User: The target is the FKBP-type PPIase domain of trigger factor from Solibacter usitatus, and the binder is a nanobody. Where do they meet?

Target sequence: GDFAVVSLESLEGVSGDPVKTDEMQLEIGAKETFEAFNENLRGLSPGDEKDFEVEYPADYGSEKLAGRKVKFHAVVKGLRKKELP

Starting nanobody: EVQLVESGGGVVQPGRSLRLSCAASGFPFKQYFMHWVRQAPGKGLEWIGNIDYFGQTNYNPSLKSLVTISRDDSTNTLYLQMNSLRAEDTAIYYCARANHNIFTPPRPGSLFDYWGKGTLVTVSS

The predicted pose of the binder on its target:
Amino acid sequence: GDFAVVSLESLEGVSGDPVKTDEMQLEIGAKETFEAFNENLRGLSPGDEKDFEVEYPADYGSEKLAGRKVKFHAVVKGLRKKELP
Amino acid sequence: EVQLVESGGGVVQPGRSLRLSCAASGFPFKQYFMHWVRQAPGKGLEWIGNIDYFGQTNYNPSLKSLVTISRDDSTNTLYLQMNSLRAEDTAIYYCARANHNIFTPPRPGSLFDYWGKGTLVTVSS
């Protein structure tokens, strides 16, 4: 139920140039989240880093990711409890 | 609560340019594909294009030369620049949020889970 604030950088598998995002918020353990994110980010603390692969379905909306097995380097920047309004 | 509020519509002469804005709130805007869609009077919905969370754009091929989509993640704002407007561009213009983000797979059904109320653009002499 808590949120992780993460940065992701692609290491392998994307189409074209590598992608990088910063300070994205992910609810750990959410049912709709790709399980690779849940499995690999559960239990990490701020400052922890991990490399793992996410397989995106062919009908995914991003052409850079669709149908690909993407290896990400993730850095946990922080943890936040779910905010009430 | 997720809110999408379009603005910038109005009456404009043929051949002119117009920039529409969509103010987003209530969700982590930078993590989502954002789309522009329009509906001319008496017609169905027409997809204009999108911009992903990496800043890459895709456009309806019939509109590609007339439109540019951009986003400013620091202000949670989506933009649609339209050039060389024609009478057939008269429509209500909507911004819409994709039903998935980088962490989630597409859901069956609708491609979009939230819509703005739209802004009317009338292209008239």

Advisor: The site combines nonpolar target residues, including Leu8, Met24 and Leu26 on strands and Phe37 on a helix, with target loops around Glu32 and Tyr60. All structures and outcomes here come from computational prediction, not measurement. Numbering runs sequentially along each chain, without an antibody scheme. Each design is compared with the parent, meaning the best so far.

User: What does the mutation N99K do in CDR3?

Advisor: It gives a predicted loss. Binder Asn99 has no stable contact with the target, yet with lysine the nanobody cannot be placed reliably. The contacts do not explain this.

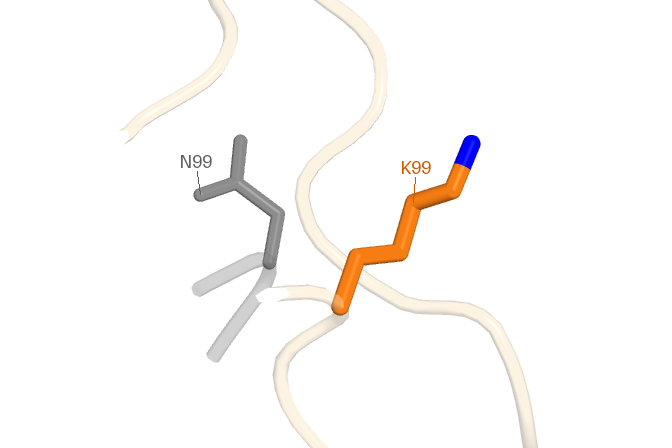
N99K, with the old side chain gray and the new one orange; target residues, blue in other close-ups, are too distant to draw. The close-ups each come from a single predicted structure, whose polar contacts are dashed; a bond that most other predictions lack is treated as absent in the text.

User: What about Q31L in CDR1 with F54M in CDR2?

Advisor: The pair is inferior by the score. In the parent, Gln31 lies against target Met24 and Gln25 and hydrogen-bonds to the latter's backbone, while binder Phe54 covers target Val19, Thr21 and Leu65. The new design's placement is uncertain, and neither mutation can be blamed alone.

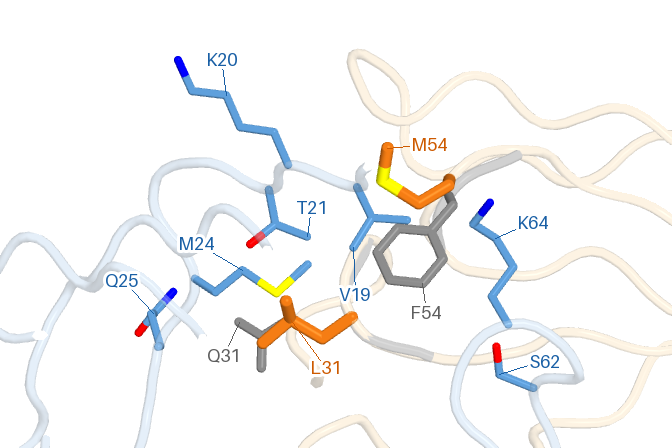
Q31L and F54M laid onto the parent's pose, near target Val19, Thr21, Met24 and Gln25.

User: And Y53F in CDR2 with I102F in CDR3?

Advisor: This is a predicted gain, and both mutations enter the parent. Binder residue 53 trades contact with target Met24 and a hydrogen bond to Tyr60 for packing against target Tyr60 and Leu65. Binder Ile102 offers only backbone hydrogen bonds, to target Tyr56 and Tyr60; phenylalanine keeps the second and nestles among target Leu8, Thr21, Met24, Phe37 and Phe72. Binder Asp52 also gains a hydrogen bond to target Ser62. Burying more nonpolar surface may help, but the credit belongs to the pair.

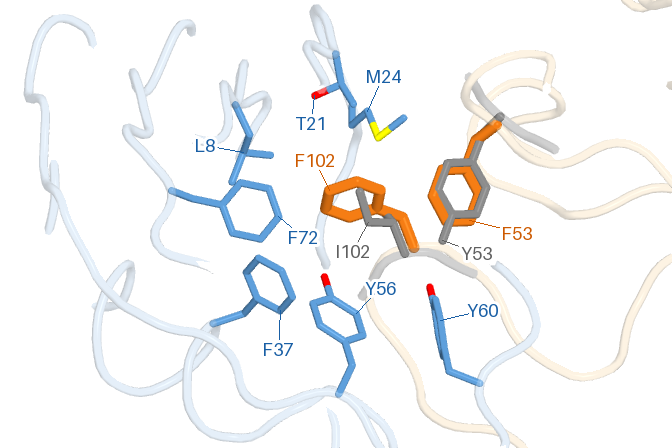
Y53F and I102F with target Leu8, Met24, Phe37, Tyr60 and Phe72.

User: How does P106L in CDR3 fare?

Advisor: It is about level with the parent, which stays. Binder Pro106 rests on target Asp59 and Tyr60, whereas leucine reaches only Asp59. Binder His100 also loses its hydrogen bond to target Gly61, at no evident cost.

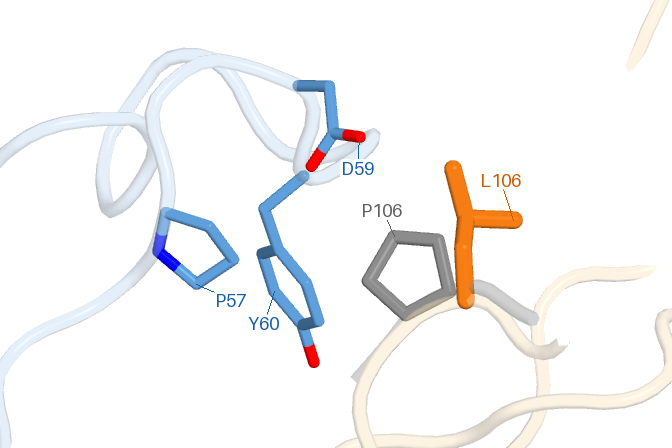
P106L beside target Pro57, Asp59 and Tyr60.

User: What happens with F103P, in the same loop?

Advisor: A large predicted loss follows. Binder Phe103 sits among target Val6, Leu8, Met24, Leu26 and Phe37, and its backbone pairs with that of target Phe34. With proline, no dependable arrangement emerges. Proline lacks both the aromatic ring and the backbone NH, and either could matter.

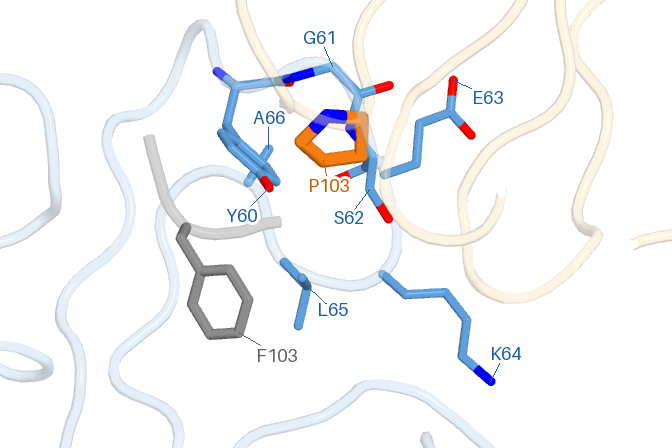
F103P laid onto the parent's pose, with target residues Tyr60 through Ala66.

User: Suppose Q31N is combined with the reversal F102I?

Advisor: The score is essentially unchanged, so the parent stays. Binder Asn31 keeps the hydrogen bond to target Gln25 but not glutamine's packing. Binder Ile102 retains only target Leu8 and Met24 as packing partners, and its backbone bond moves from target Tyr60 to Tyr56. This hints that Y53F matters to the earlier gain, though Q31N clouds the comparison.

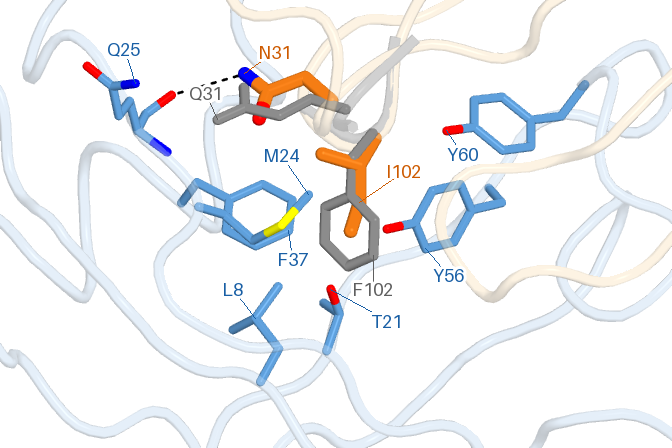
Q31N and F102I with target Leu8, Met24, Gln25, Tyr56 and Tyr60.

User: What does R107K do in CDR3?

Advisor: It makes little predicted difference and is not kept. Binder Arg107 only grazes target Glu32, while lysine forms a salt bridge with it. Competition from water may limit that pairing's value.

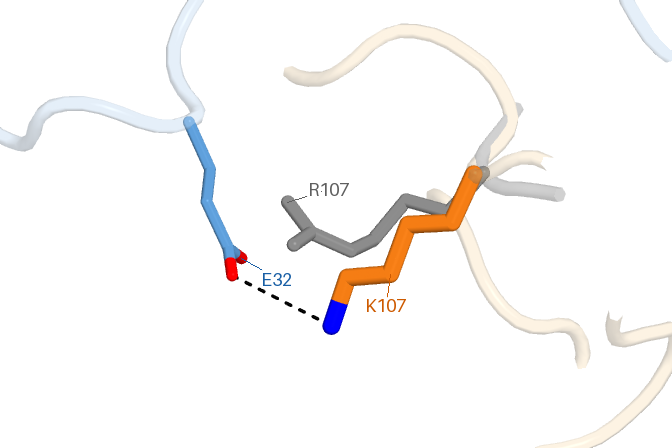
R107K next to target Glu32.

User: And Q31L by itself?

Advisor: By the score, it is inferior. Leucine still touches target Met24 but gives up glutamine's packing and hydrogen bond with target Gln25. Since asparagine keeps that bond in a tolerated design, a polar tip seems useful here.

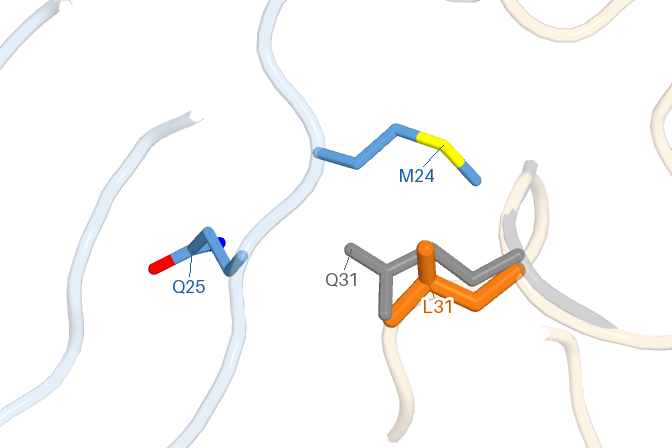
Q31L beside target Met24 and Gln25.

User: How do T104H and P106R do together in CDR3?

Advisor: They bring a predicted loss. Histidine leans on target Glu32 as threonine does, but arginine leaves target Tyr60 and scarcely reaches Asp59. Binder His100, Phe102 and Phe103 also shed contacts, suggesting a loop shift that either mutation could cause.

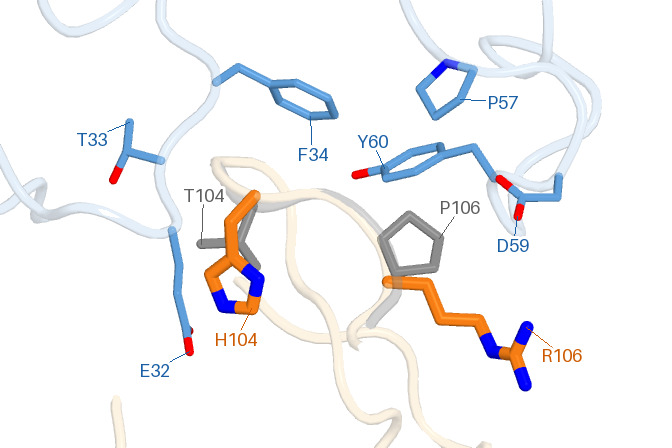
T104H and P106R with target Glu32, Phe34, Asp59 and Tyr60.

User: What about H100G in CDR3?

Advisor: That design is inferior to the parent by the score. Binder His100 lies against target Tyr60 and hydrogen-bonds to the backbone of target Gly61. Glycine, having no side chain, does neither and may also loosen the loop.

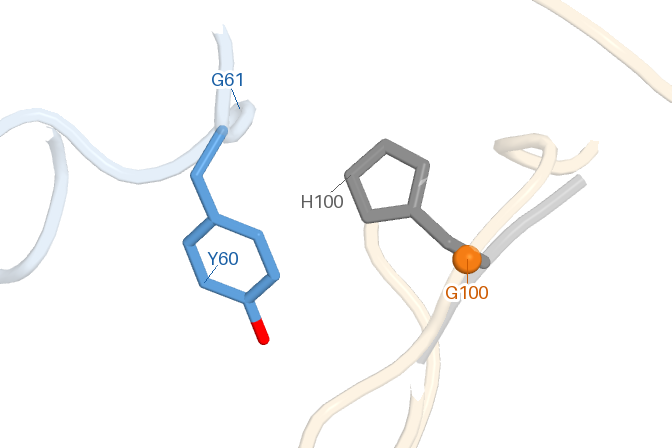
H100G beside target Tyr60 and Gly61.

User: And its neighbour, N101I?

Advisor: The predicted loss is large. Binder Asn101 hydrogen-bonds through its backbone to target Tyr60, and the isoleucine design has no trustworthy docked position. A backbone contact alone does not explain this; perhaps asparagine supports a loop shape that branched isoleucine resists.

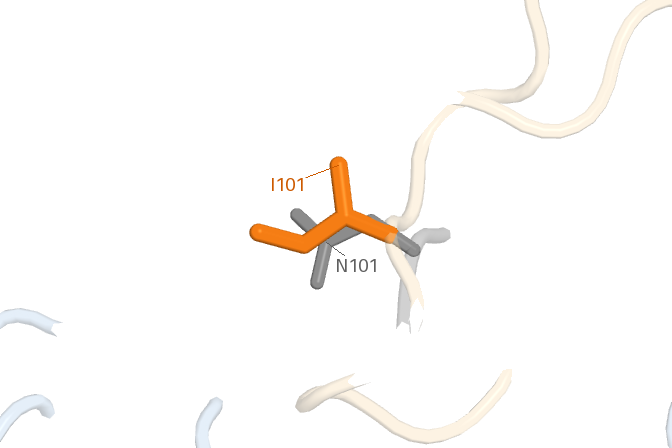
N101I, with no target residue near enough to draw.

User: How does F103N compare?

Advisor: It shows a predicted loss. Asparagine keeps the backbone pairing with target Phe34, still touches target Leu26 and Phe37, and adds a hydrogen bond to target Thr33. It no longer reaches target Val6, Leu8 or Met24, and the new bond apparently cannot replace that nonpolar contact.

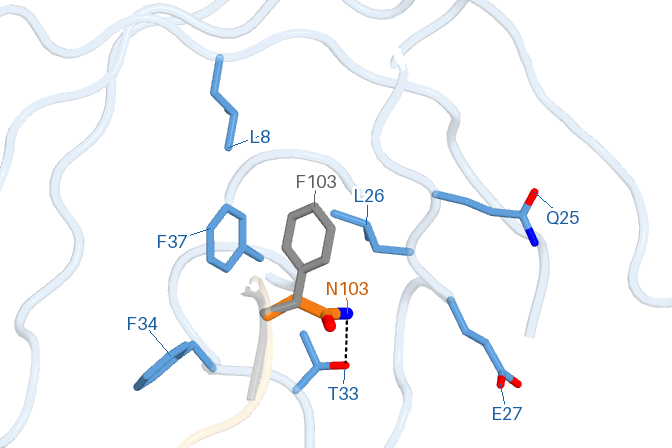
F103N among target Leu8, Leu26, Thr33, Phe34 and Phe37.

User: What about the longer amide, F103Q?

Advisor: This is also inferior by the score. Glutamine hydrogen-bonds to target Glu27 and Thr33 and preserves the backbone pairing, but of the ring's packing partners only target Leu26 remains. Both amides suggest that this patch prefers a large hydrophobic group.

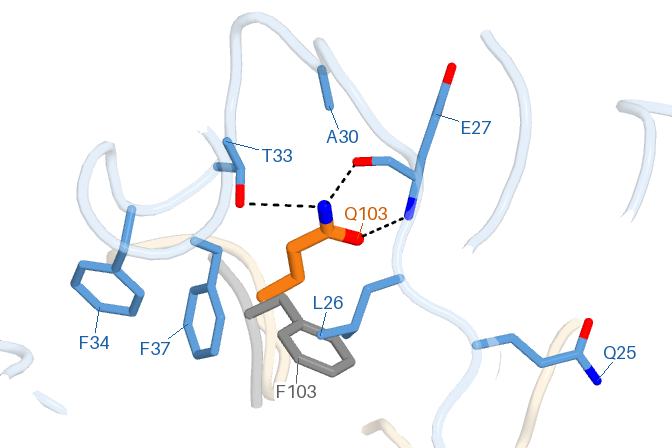
F103Q among target Leu26, Glu27, Thr33 and Phe34.

User: What does F33I do in CDR1?

Advisor: It yields a large predicted gain and joins the parent. Binder Phe33 contacts target Tyr60, Gly61 and Ser62, and isoleucine keeps just the last two. Meanwhile, binder Asp52 and Phe53 now press against target Ser62, and binder Phe54 against target Lys64. The smaller side chain plausibly lets CDR2 settle closer to this target loop.

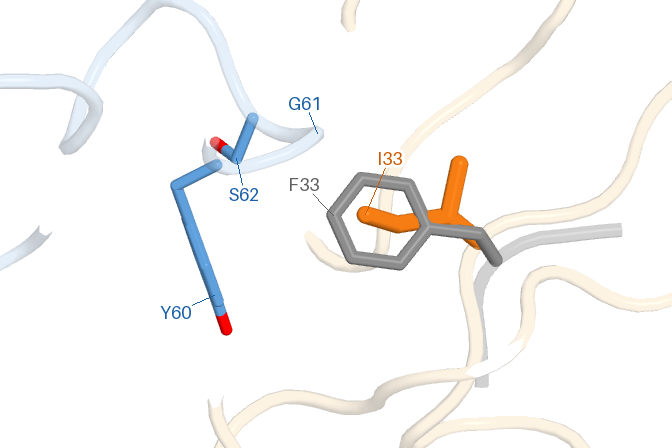
F33I beside target Tyr60, Gly61 and Ser62.

User: How does P106I fare on that parent?

Advisor: The result is a predicted loss. Binder Pro106 now meets target Pro57 as well as Asp59 and Tyr60, and isoleucine misses Pro57. Proline's compact ring may fit better, although leucine is tolerated in the earlier parent.

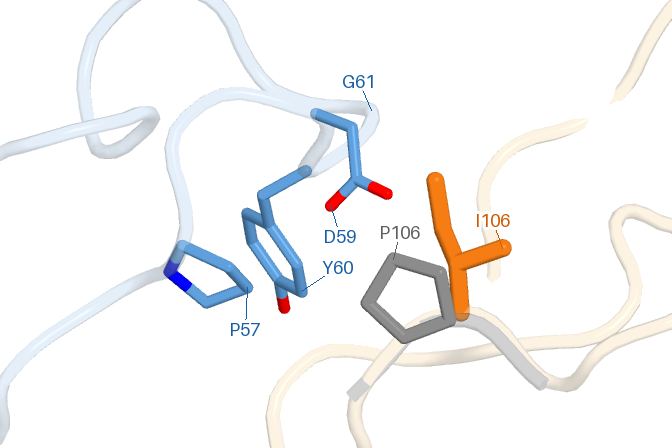
P106I with target Pro57, Asp59 and Tyr60.

User: And H100F?

Advisor: It comes out inferior by the score. Phenylalanine touches target Tyr60 and Gly61 but cannot make histidine's hydrogen bond, and binder Phe53 and Pro106 lose some packing. That bond also disappears with P106L without penalty, so histidine's overall fit may matter more than the bond alone.

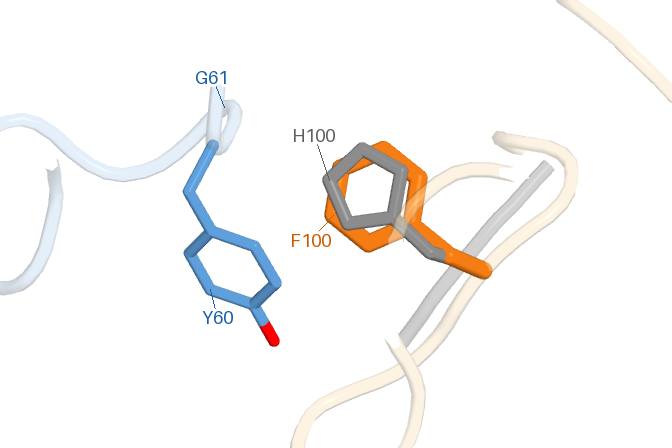
H100F beside target Tyr60 and Gly61.

User: What comes of Q31E with D52H, in CDR1 and CDR2?

Advisor: Together they are far inferior by the score. Binder Glu31 keeps glutamine's contacts, while binder His52 touches target Ser62 without aspartate's hydrogen bond. Binder Phe53 loses contact with that serine, and the backbone bond of binder Phe102 switches from target Tyr60 to Tyr56. Crowding by histidine is plausible, but glutamate's charge could also contribute.

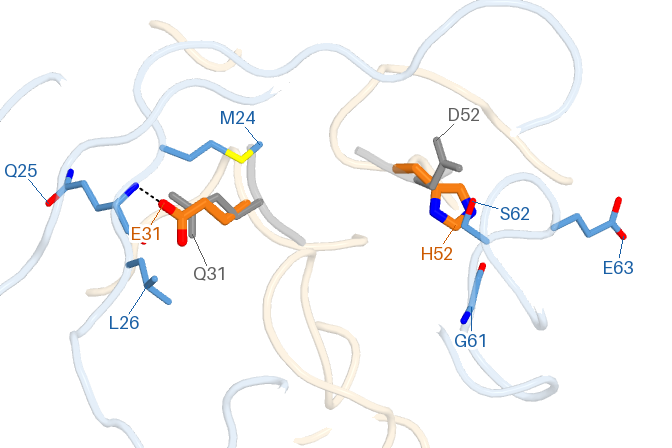
Q31E and D52H with target Met24, Gln25, Gly61 and Ser62.

User: Which design ranks highest overall?

Advisor: The one carrying F33I, Y53F and I102F. It is far superior to the start by the score, and its interface is predicted with confidence.

Its sequence: EVQLVESGGGVVQPGRSLRLSCAASGFPFKQYIMHWVRQAPGKGLEWIGNIDFFGQTNYNPSLKSLVTISRDDSTNTLYLQMNSLRAEDTAIYYCARANHNFFTPPRPGSLFDYWGKGTLVTVSS

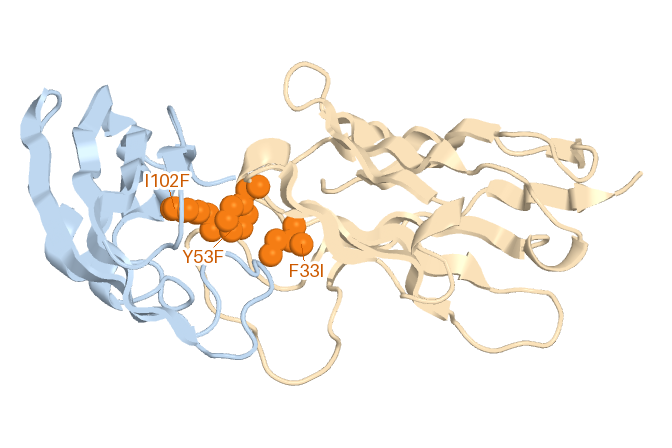
The whole final complex, with the target pale blue, the binder pale orange and side chains that differ from the start as orange spheres.

User: What does this target want from a binder?

Advisor: The predictions favor hydrophobic CDR3 side chains on the patch around target Leu8, Met24 and Phe37, above all phenylalanine at binder position 103. Binder position 102 appears to accept phenylalanine or isoleucine.

Along the target's Pro57 to Leu65 loop, they favor a close fit from the binder: isoleucine over phenylalanine at 33, histidine at 100, asparagine at 101 and proline at 106. Binder Asp52, Phe53 and Phe54 complete that surface, though none is varied alone. At binder position 31, they favor an amide that can hydrogen-bond to the backbone of target Gln25.

In the binder, they disfavor proline or amides at 103, isoleucine at 101, lysine at 99, glycine or phenylalanine at 100, leucine at 31, and Q31E combined with D52H.